Mutational analysis of a nanobody designed against a Haloquadratum walsbyi START domain protein

Target START domain protein: MTTNPAFEHTPDGRKIVVGRELSVGRDIAWNLLRNTQQWTEWGPSVRAVECNQQFIDIDTTGRVQTVGGLWLPFEITSCLSYRWHWRVMKLPATGHRVDQPSTGSPREGCRVIFELPILAAWYIPVCSRALDRIESILL

Starting nanobody: QVQLVESGGGLVRTGGSLRLSCAASGSTSNLLGMKWYRQAPGLQREWIATIARRGLAHYASSVEGRFTGSRENEETVYLYLNNLEPEDTAVYYCEVEDKKTREFYWGQGTQVTVSS

Folding the sequences together gives this model.
């Protein structure tokens, strides 16, 4: 499965979704995405993270450092059912989720998806790079 | 174009240990991490471990804490089976996906038998 942008309704509005089918279990991918200590490994826009919780949950707060060196505050606004969304500088940012695979068992496969605001289409290549990194970490 | 060969299976008593290996040959430059599956008689094949290209290992809950995977090099991984129980009796297979073609390759399997 390749990365193919599409439009979807989400709990946080209509979004561009960038996803990839991975042959790794759903829970394994989910734990990677929630682990703040790993964000710098797969997030091309994240240089560093300051957060008191290794694994995020609803209302987790912290700071992320951009590649330009600026520290920006974040807040996790949803984190359940294999989806999390956040605000950065109090602005809605990306959504992150792990869907069941299109075929086979969620123990063996999943579909990792980034959700972008409609006006953030320029960020699609960054999401594709993140998906490449996630695949490289987990497979 | 890719051949996988498992080895290291055998007969062992309950509580014993074995080391399985999986070696890839052929067109190996685009392979993702190697996975271990097992299939007991009359049951469906069950994923048990993945050893990523970078060496990070992931385990099914049924074997976590008892089995340990490691990567020897780009073509060879090991699976250490510790504290074996009769329920671990199965044919153990390795599997790999080519990230360029998205094709899957399987080994022939190696028999592990755990006697009580």
């Amino acid at each position: 499965m390749t990365t193919n942008p599409a439009f979807e309704h989400t709990p946080d509005g209509r979004k561009i979704v960038v996803g990839r089918e991975l042959s790794v279990g759903r829970d394994i991918a989910w734990n990677l995405l929630r682990n703040t200590q790993q964000w710098t490994e797969w997030g091309p826009s994240v240089r560093a993270v300051e957060c008191n919780q290794q694994f995020i949950d609803i209302d987790t707060t912290g700071r992320v450092q951009t590649v330009g060196g600026l520290w920006l505050p974040f807040e996790i606004t949803s984190c359940l059912s294999y989806r999390w969304h956040w605000r950065v500088m109090k602005l809605p940012a990306t959504g992150h989720r792990v869907d069941q695979p299109s075929t086979g068992s969620p123990r063996e496969g999943c579909r990792v998806i980034f959700e972008l605001p409609i006006l953030a289409a320029w960020y699609i290549p960054v999401c594709s790079r993140a998906l490449d990194r996630i695949e490289s970490i987990l497979l | 174009q890719v051949q996988l060969v498992e080895s290291g299976g055998g007969l062992v008593r309950t509580g014993g240990s074995l080391r399985l290996s999986c070696a890839a040959s052929g067109s190996t430059s685009n392979l993702l991490g190697m996975k271990w599956y097992r299939q007991a008689p009359g049951l469906q094949r069950e994923w048990i471990a993945t050893i990523a290209r970078r060496g990070l290992a992931h385990y099914a809950s049924s074997v976590e804490g008892r089995f340990t995977g490691s990567r020897e090099n780009e073509e060879t991984v090991y699976l250490y089976l510790n504290n074996l129980e009769p329920e671990d009796t199965a044919v153990y297979y390795c599997e790999v996906e080519d990230k360029k073609t998205r094709e899957f390759y399987w080994g022939q399997g190696t028999q592990v038998t755990v006697s009580s």

The site comprised the end of the target sequence, Glu135 to Leu139, together with Ile28 in a helix and Ser23 and Glu108 in loops. The nanobody's CDR2 lay against the terminal segment, CDR1 and CDR3 reached target Ser23 and Glu135, and the framework covered target Glu108. All structures and binding effects were computed, not measured. Numbering is sequential along each chain and follows no antibody scheme. Each variant was made from the best nanobody so far, called the baseline.

The model predicted that Asn30 to Gly left the interface about as strong as before. Neither residue at this CDR1 position made a stable target contact, and the baseline was kept.

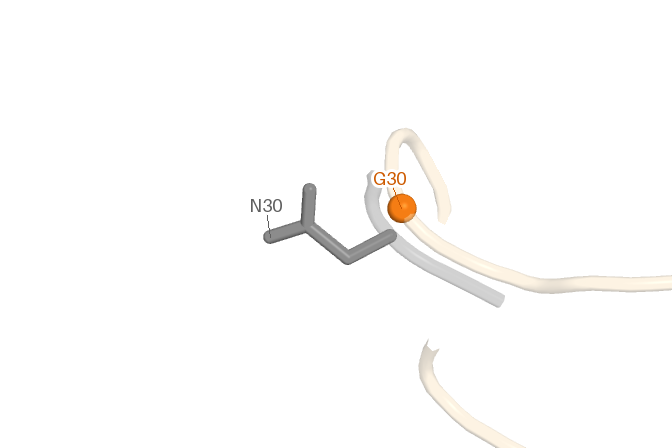
Asn30 to Gly, with the old side chain gray and the new one orange; target residues, blue in close-ups, are too distant to appear. Only one of the repeated predictions is pictured each time, with dashes for its possible hydrogen bonds; some don't hold up in repeat predictions, and the text doesn't count them.

The predicted effect of Arg54 to Lys with His58 to Tyr on binding was positive. In CDR2, Lys54 kept the hydrogen bond to target Ser136, though not arginine's packing. Tyr58, like histidine, touched target Ile28 and hydrogen-bonded to the Leu138 backbone, but it also packed against Leu138, as binder Ala52 now did. The larger ring plausibly covered this hydrophobic patch better, although neither mutation was tested alone. Both entered the baseline.

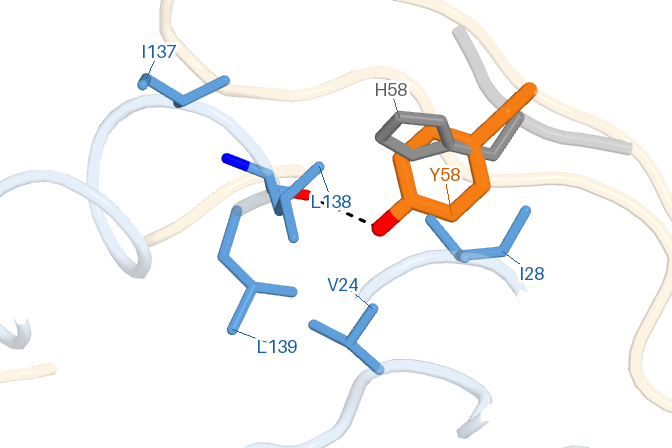
His58 to Tyr, with target Ile28, Leu138 and their neighbors.

For Arg53 to Pro with Tyr58 to Trp, the predicted outcome was a large loss of affinity. The nanobody could no longer be placed reliably. Arg53 had shared a main-chain hydrogen bond with target Leu139, which proline, rigid and lacking an amide hydrogen, may have disrupted. Tryptophan may also have been too bulky beside target Ile28 and Leu138.

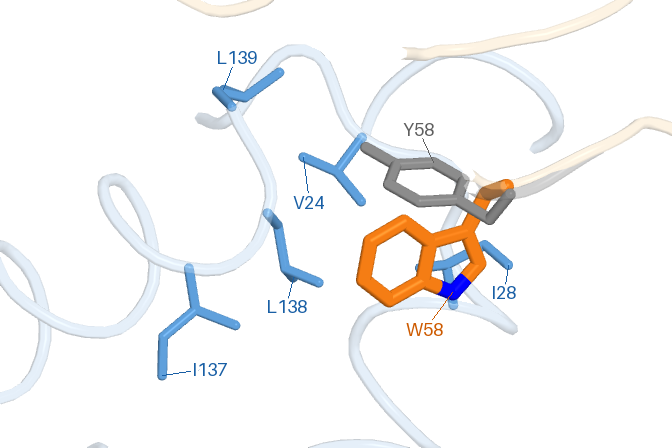
Tyr58 to Trp, with target Val24, Ile28 and Ile137 to Leu139.

In the model, Lys54 to Asn greatly weakened the interface, leaving no dependable binding geometry. Both lysine and the original arginine had hydrogen-bonded to target Ser136, so the shorter, neutral asparagine probably lacked the necessary reach or charge.

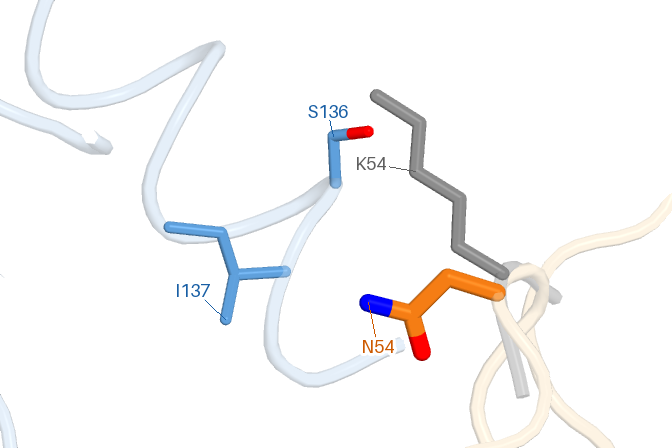
Lys54 to Asn, with target Ser136 and Ile137.

The computed effect of Glu103 to Gln with Phe104 to Arg on binding was positive. Phe104 had only grazed target Ser23, and neither Glu103 nor the two new CDR3 residues held a stable contact, so the contacts did not explain the gain. A more positive loop may have suited the nearby target Glu108. Both mutations were carried forward.

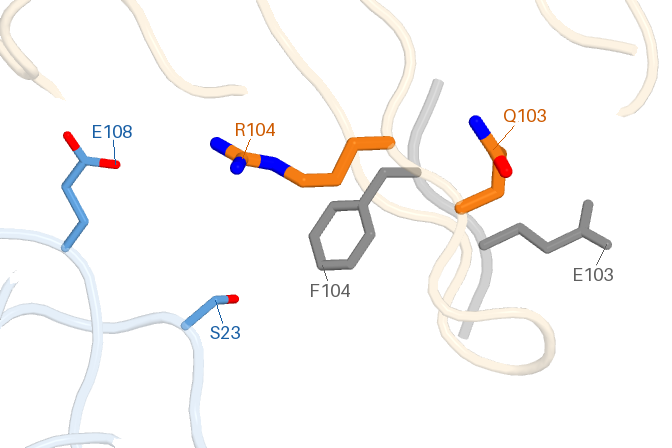
Glu103 to Gln and Phe104 to Arg, with target Ser23 and Glu108.

Ala52 to Trp with Tyr58 to Phe gave a large predicted loss of affinity, and no credible complex emerged. Ala52 had sat against target Leu138 and Leu139, where an indole probably could not fit. Phenylalanine also lacked the hydroxyl that had bonded to the target Leu138 backbone, so either mutation could have contributed.

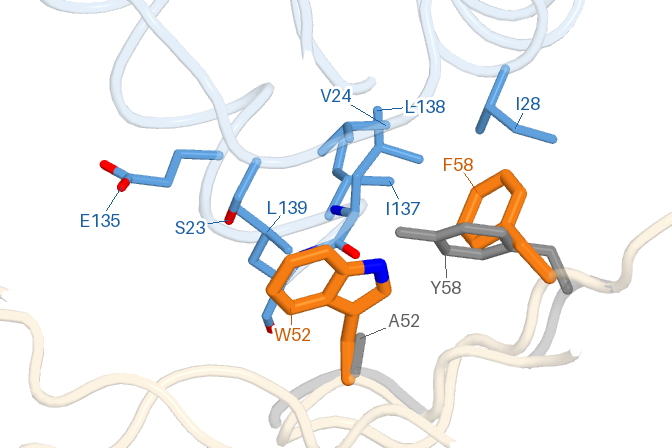
Ala52 to Trp and Tyr58 to Phe, with target residues including Ile28, Leu138 and Leu139.

The model indicated that Arg53 to Gly with Tyr58 to Phe greatly weakened the interface. Gly53 kept the main-chain bond to target Leu139 but lost the packing against it. Phe58 still touched target Ile28 and Leu138 but lost the hydrogen bond, and binder Leu56 left target Ile137. The missing hydroxyl and a more flexible CDR2 were both plausible causes.

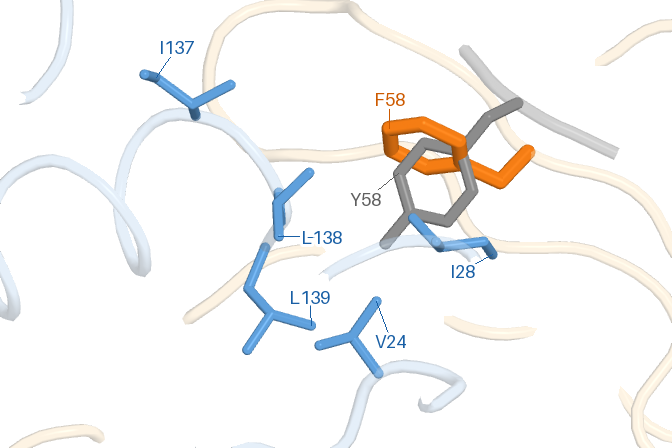
Tyr58 to Phe, with target Ile28, Leu138 and their neighbors.

The predicted effect of Thr50 to Ile with Arg53 to Leu on binding was negative. Thr50 had only brushed target Leu138, whereas Ile50 packed against Leu139. Leu53 kept just the main-chain bond to that target residue. Binder Gly33 gained a backbone bond to target Leu139, and binder Trp47 met target Ile28. However, the hydrogen bonds from binder Lys54 and Tyr58 disappeared, as did the Leu56 contact, and the gains apparently did not compensate.

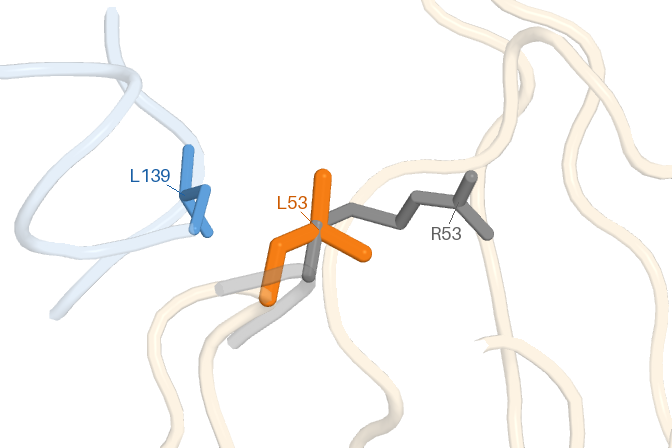
Arg53 to Leu, with target Leu139.

For Lys35 to Asn with Tyr58 to Arg, the prediction was a large loss of affinity, with no reliable placement on the target. Lys35 in CDR1 had hydrogen-bonded to both the backbone and side chain of target Ser23, which asparagine may not have reached. Arginine, meanwhile, put a charge where a ring had covered hydrophobic target Ile28 and Leu138.

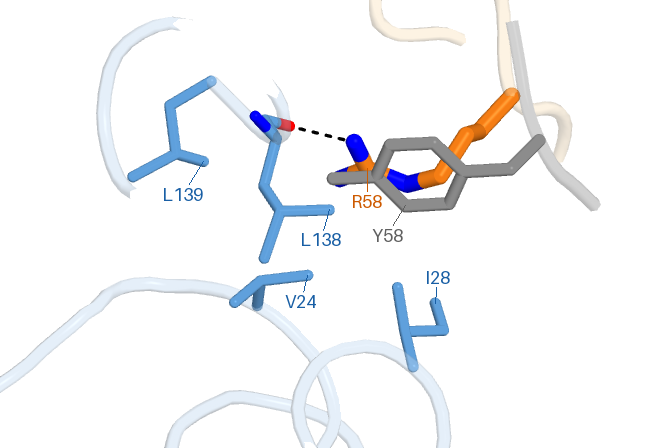
Tyr58 to Arg, with target Val24, Ile28, Leu138 and Leu139.

According to the model, Ala52 to Leu severely weakened the interface and left the binding geometry uncertain. This single mutation suggested that the space against target Leu138 and Leu139 admitted a methyl group but not a bulky side chain, even a hydrophobic one.

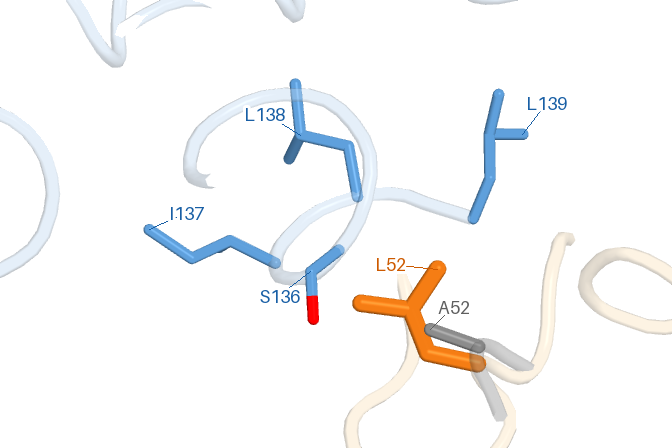
Ala52 to Leu, with target Ser136 to Leu139.

The expected effect of Ala52 to Pro with Lys54 to Arg on binding was negative. Compact Pro52 still packed against target Leu138 and Leu139, but Arg54 made only glancing contact with target Ser136 in place of a hydrogen bond. Binder Arg53 and Leu56 lost their packing, although Trp47 reached target Ile28 and Arg104 formed a salt bridge with target Glu108. Because Arg54 had made the hydrogen bond in the starting design, proline may have altered how CDR2 sat.

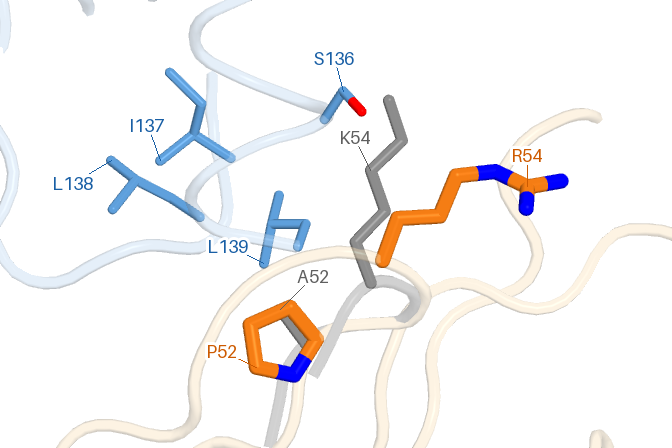
Ala52 to Pro and Lys54 to Arg, with target Ser136 to Leu139.

Tyr58 to His with Lys100 to Asp produced a predicted loss of affinity. Histidine retained the contact with target Ile28 and the bond to the Leu138 backbone, but no longer packed against Leu138. Binder position 100 had no stable contact in either form. This again pointed to the tyrosine ring, although an effect of the charge reversal could not be excluded.

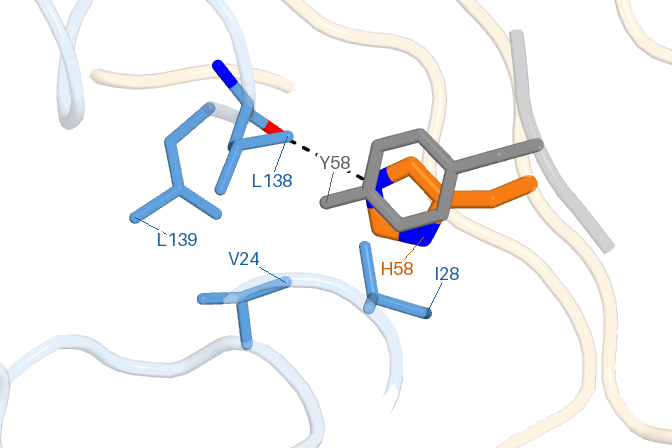
Tyr58 to His, with target Val24, Ile28, Leu138 and Leu139.

In the model, Leu32 to Phe with Leu56 to Gly left interface strength about the same. Phe32 extended leucine's contact with target Leu139 to Glu135, while Gly56 gave up target Ile137. Binder Gly33 and Trp47 gained contacts, Arg53 lost its packing, and the Tyr58 hydrogen bond moved to the target Ile137 backbone. Gains and losses may have canceled, and neither mutation was kept.

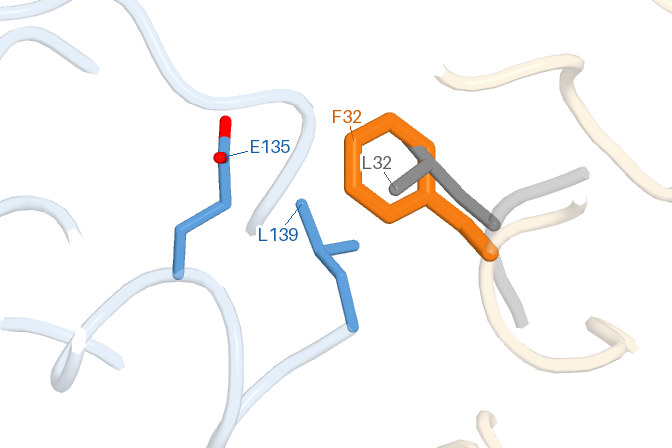
Leu32 to Phe, with target Glu135 and Leu139.

The computed effect of Lys35 to Leu with Arg53 to Tyr on binding was strongly negative. Leu35 lost lysine's hydrogen bonds and scarcely reached target Ser23, while Tyr53 kept only the main-chain bond to target Leu139. The nanobody shifted, losing the bonds from its Glu97 to target Ser23 and its Lys54 to target Ser136, along with the Leu56 contact. Binder Gly33 gained a backbone bond, but Arg102 approached the like-charged target Arg20. Loss of a polar anchor at position 35 was a plausible cause, though not isolated.

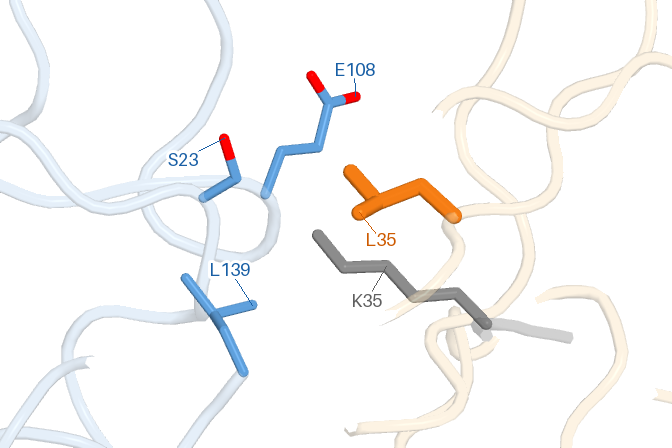
Lys35 to Leu, with target Ser23, Glu108 and Leu139.

For Gly33 to Phe with Leu56 to Phe, the predicted outcome was a large loss of affinity, without a well-defined complex. Gly33 had lightly touched target Leu139, and Leu56 had rested on target Ile137. A ring at either position may have crowded the target's terminal segment.

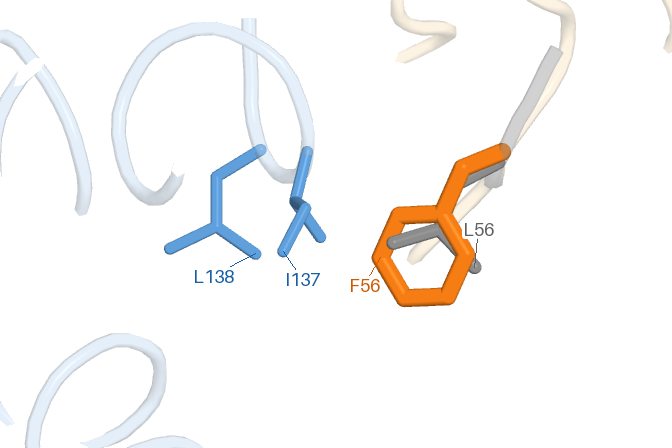
Leu56 to Phe, with target Ile137 and Leu138.

The model predicted that Leu32 to Tyr strengthened the interface. Tyrosine preserved the contact with target Leu139 and added both packing and a hydrogen bond to Glu135, so a ring with a polar tip appeared to suit this mixed surface. Binder Gly33 bonded to the target Leu139 backbone and binder Tyr37 to target Glu108, while binder Arg53 lost its packing and Arg102 its salt bridge to target Glu135. The mutation was retained.

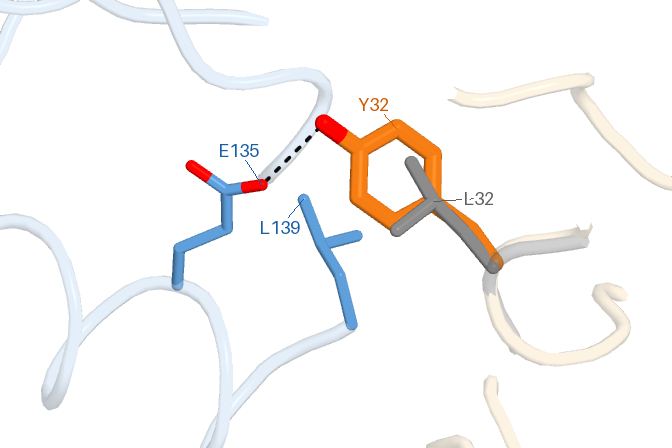
Leu32 to Tyr, with target Glu135 and Leu139.

The best design combined Leu32 to Tyr, Arg54 to Lys, His58 to Tyr, Glu103 to Gln and Phe104 to Arg. Its predicted binding was far better than that of the starting nanobody, and its interface was modeled with confidence.

Final nanobody: QVQLVESGGGLVRTGGSLRLSCAASGSTSNLYGMKWYRQAPGLQREWIATIARKGLAYYASSVEGRFTGSRENEETVYLYLNNLEPEDTAVYYCEVEDKKTRQRYWGQGTQVTVSS

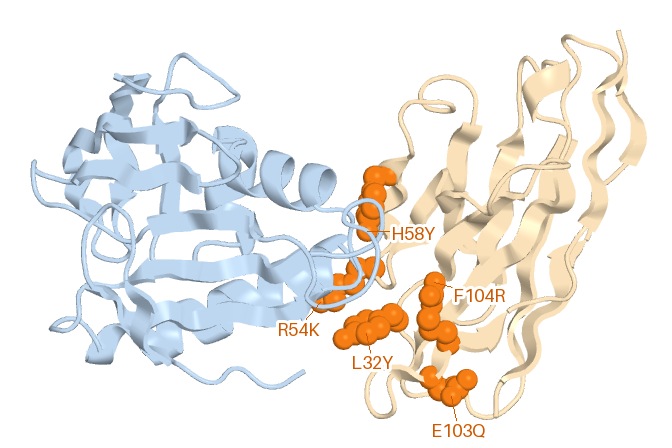
The final complex, with the target pale blue, the nanobody pale orange and side chains that differ from the start as orange spheres.

Overall, the predictions favored a binder that held target Glu135 to Leu139 through both packing and hydrogen bonds. They favored tyrosine at binder position 32 against target Glu135 and Leu139, tyrosine at 58 against target Ile28 and Leu138, a small alanine at 52, and a long, positive lysine at 54 for target Ser136. The backbones of binder Gly33 and Arg53 secured target Leu139. Polar residues completed the final interface, with binder Lys35 and Glu97 at target Ser23, and binder Tyr37 and Arg104 at target Glu108. The clearest changes to avoid were bulk at position 52 and a short, neutral residue at 54. On the less direct evidence of paired mutations, the predictions also disfavored replacing binder Gly33, Lys35, Arg53 or Tyr58, and trading hydrogen bonds for extra hydrophobic contact.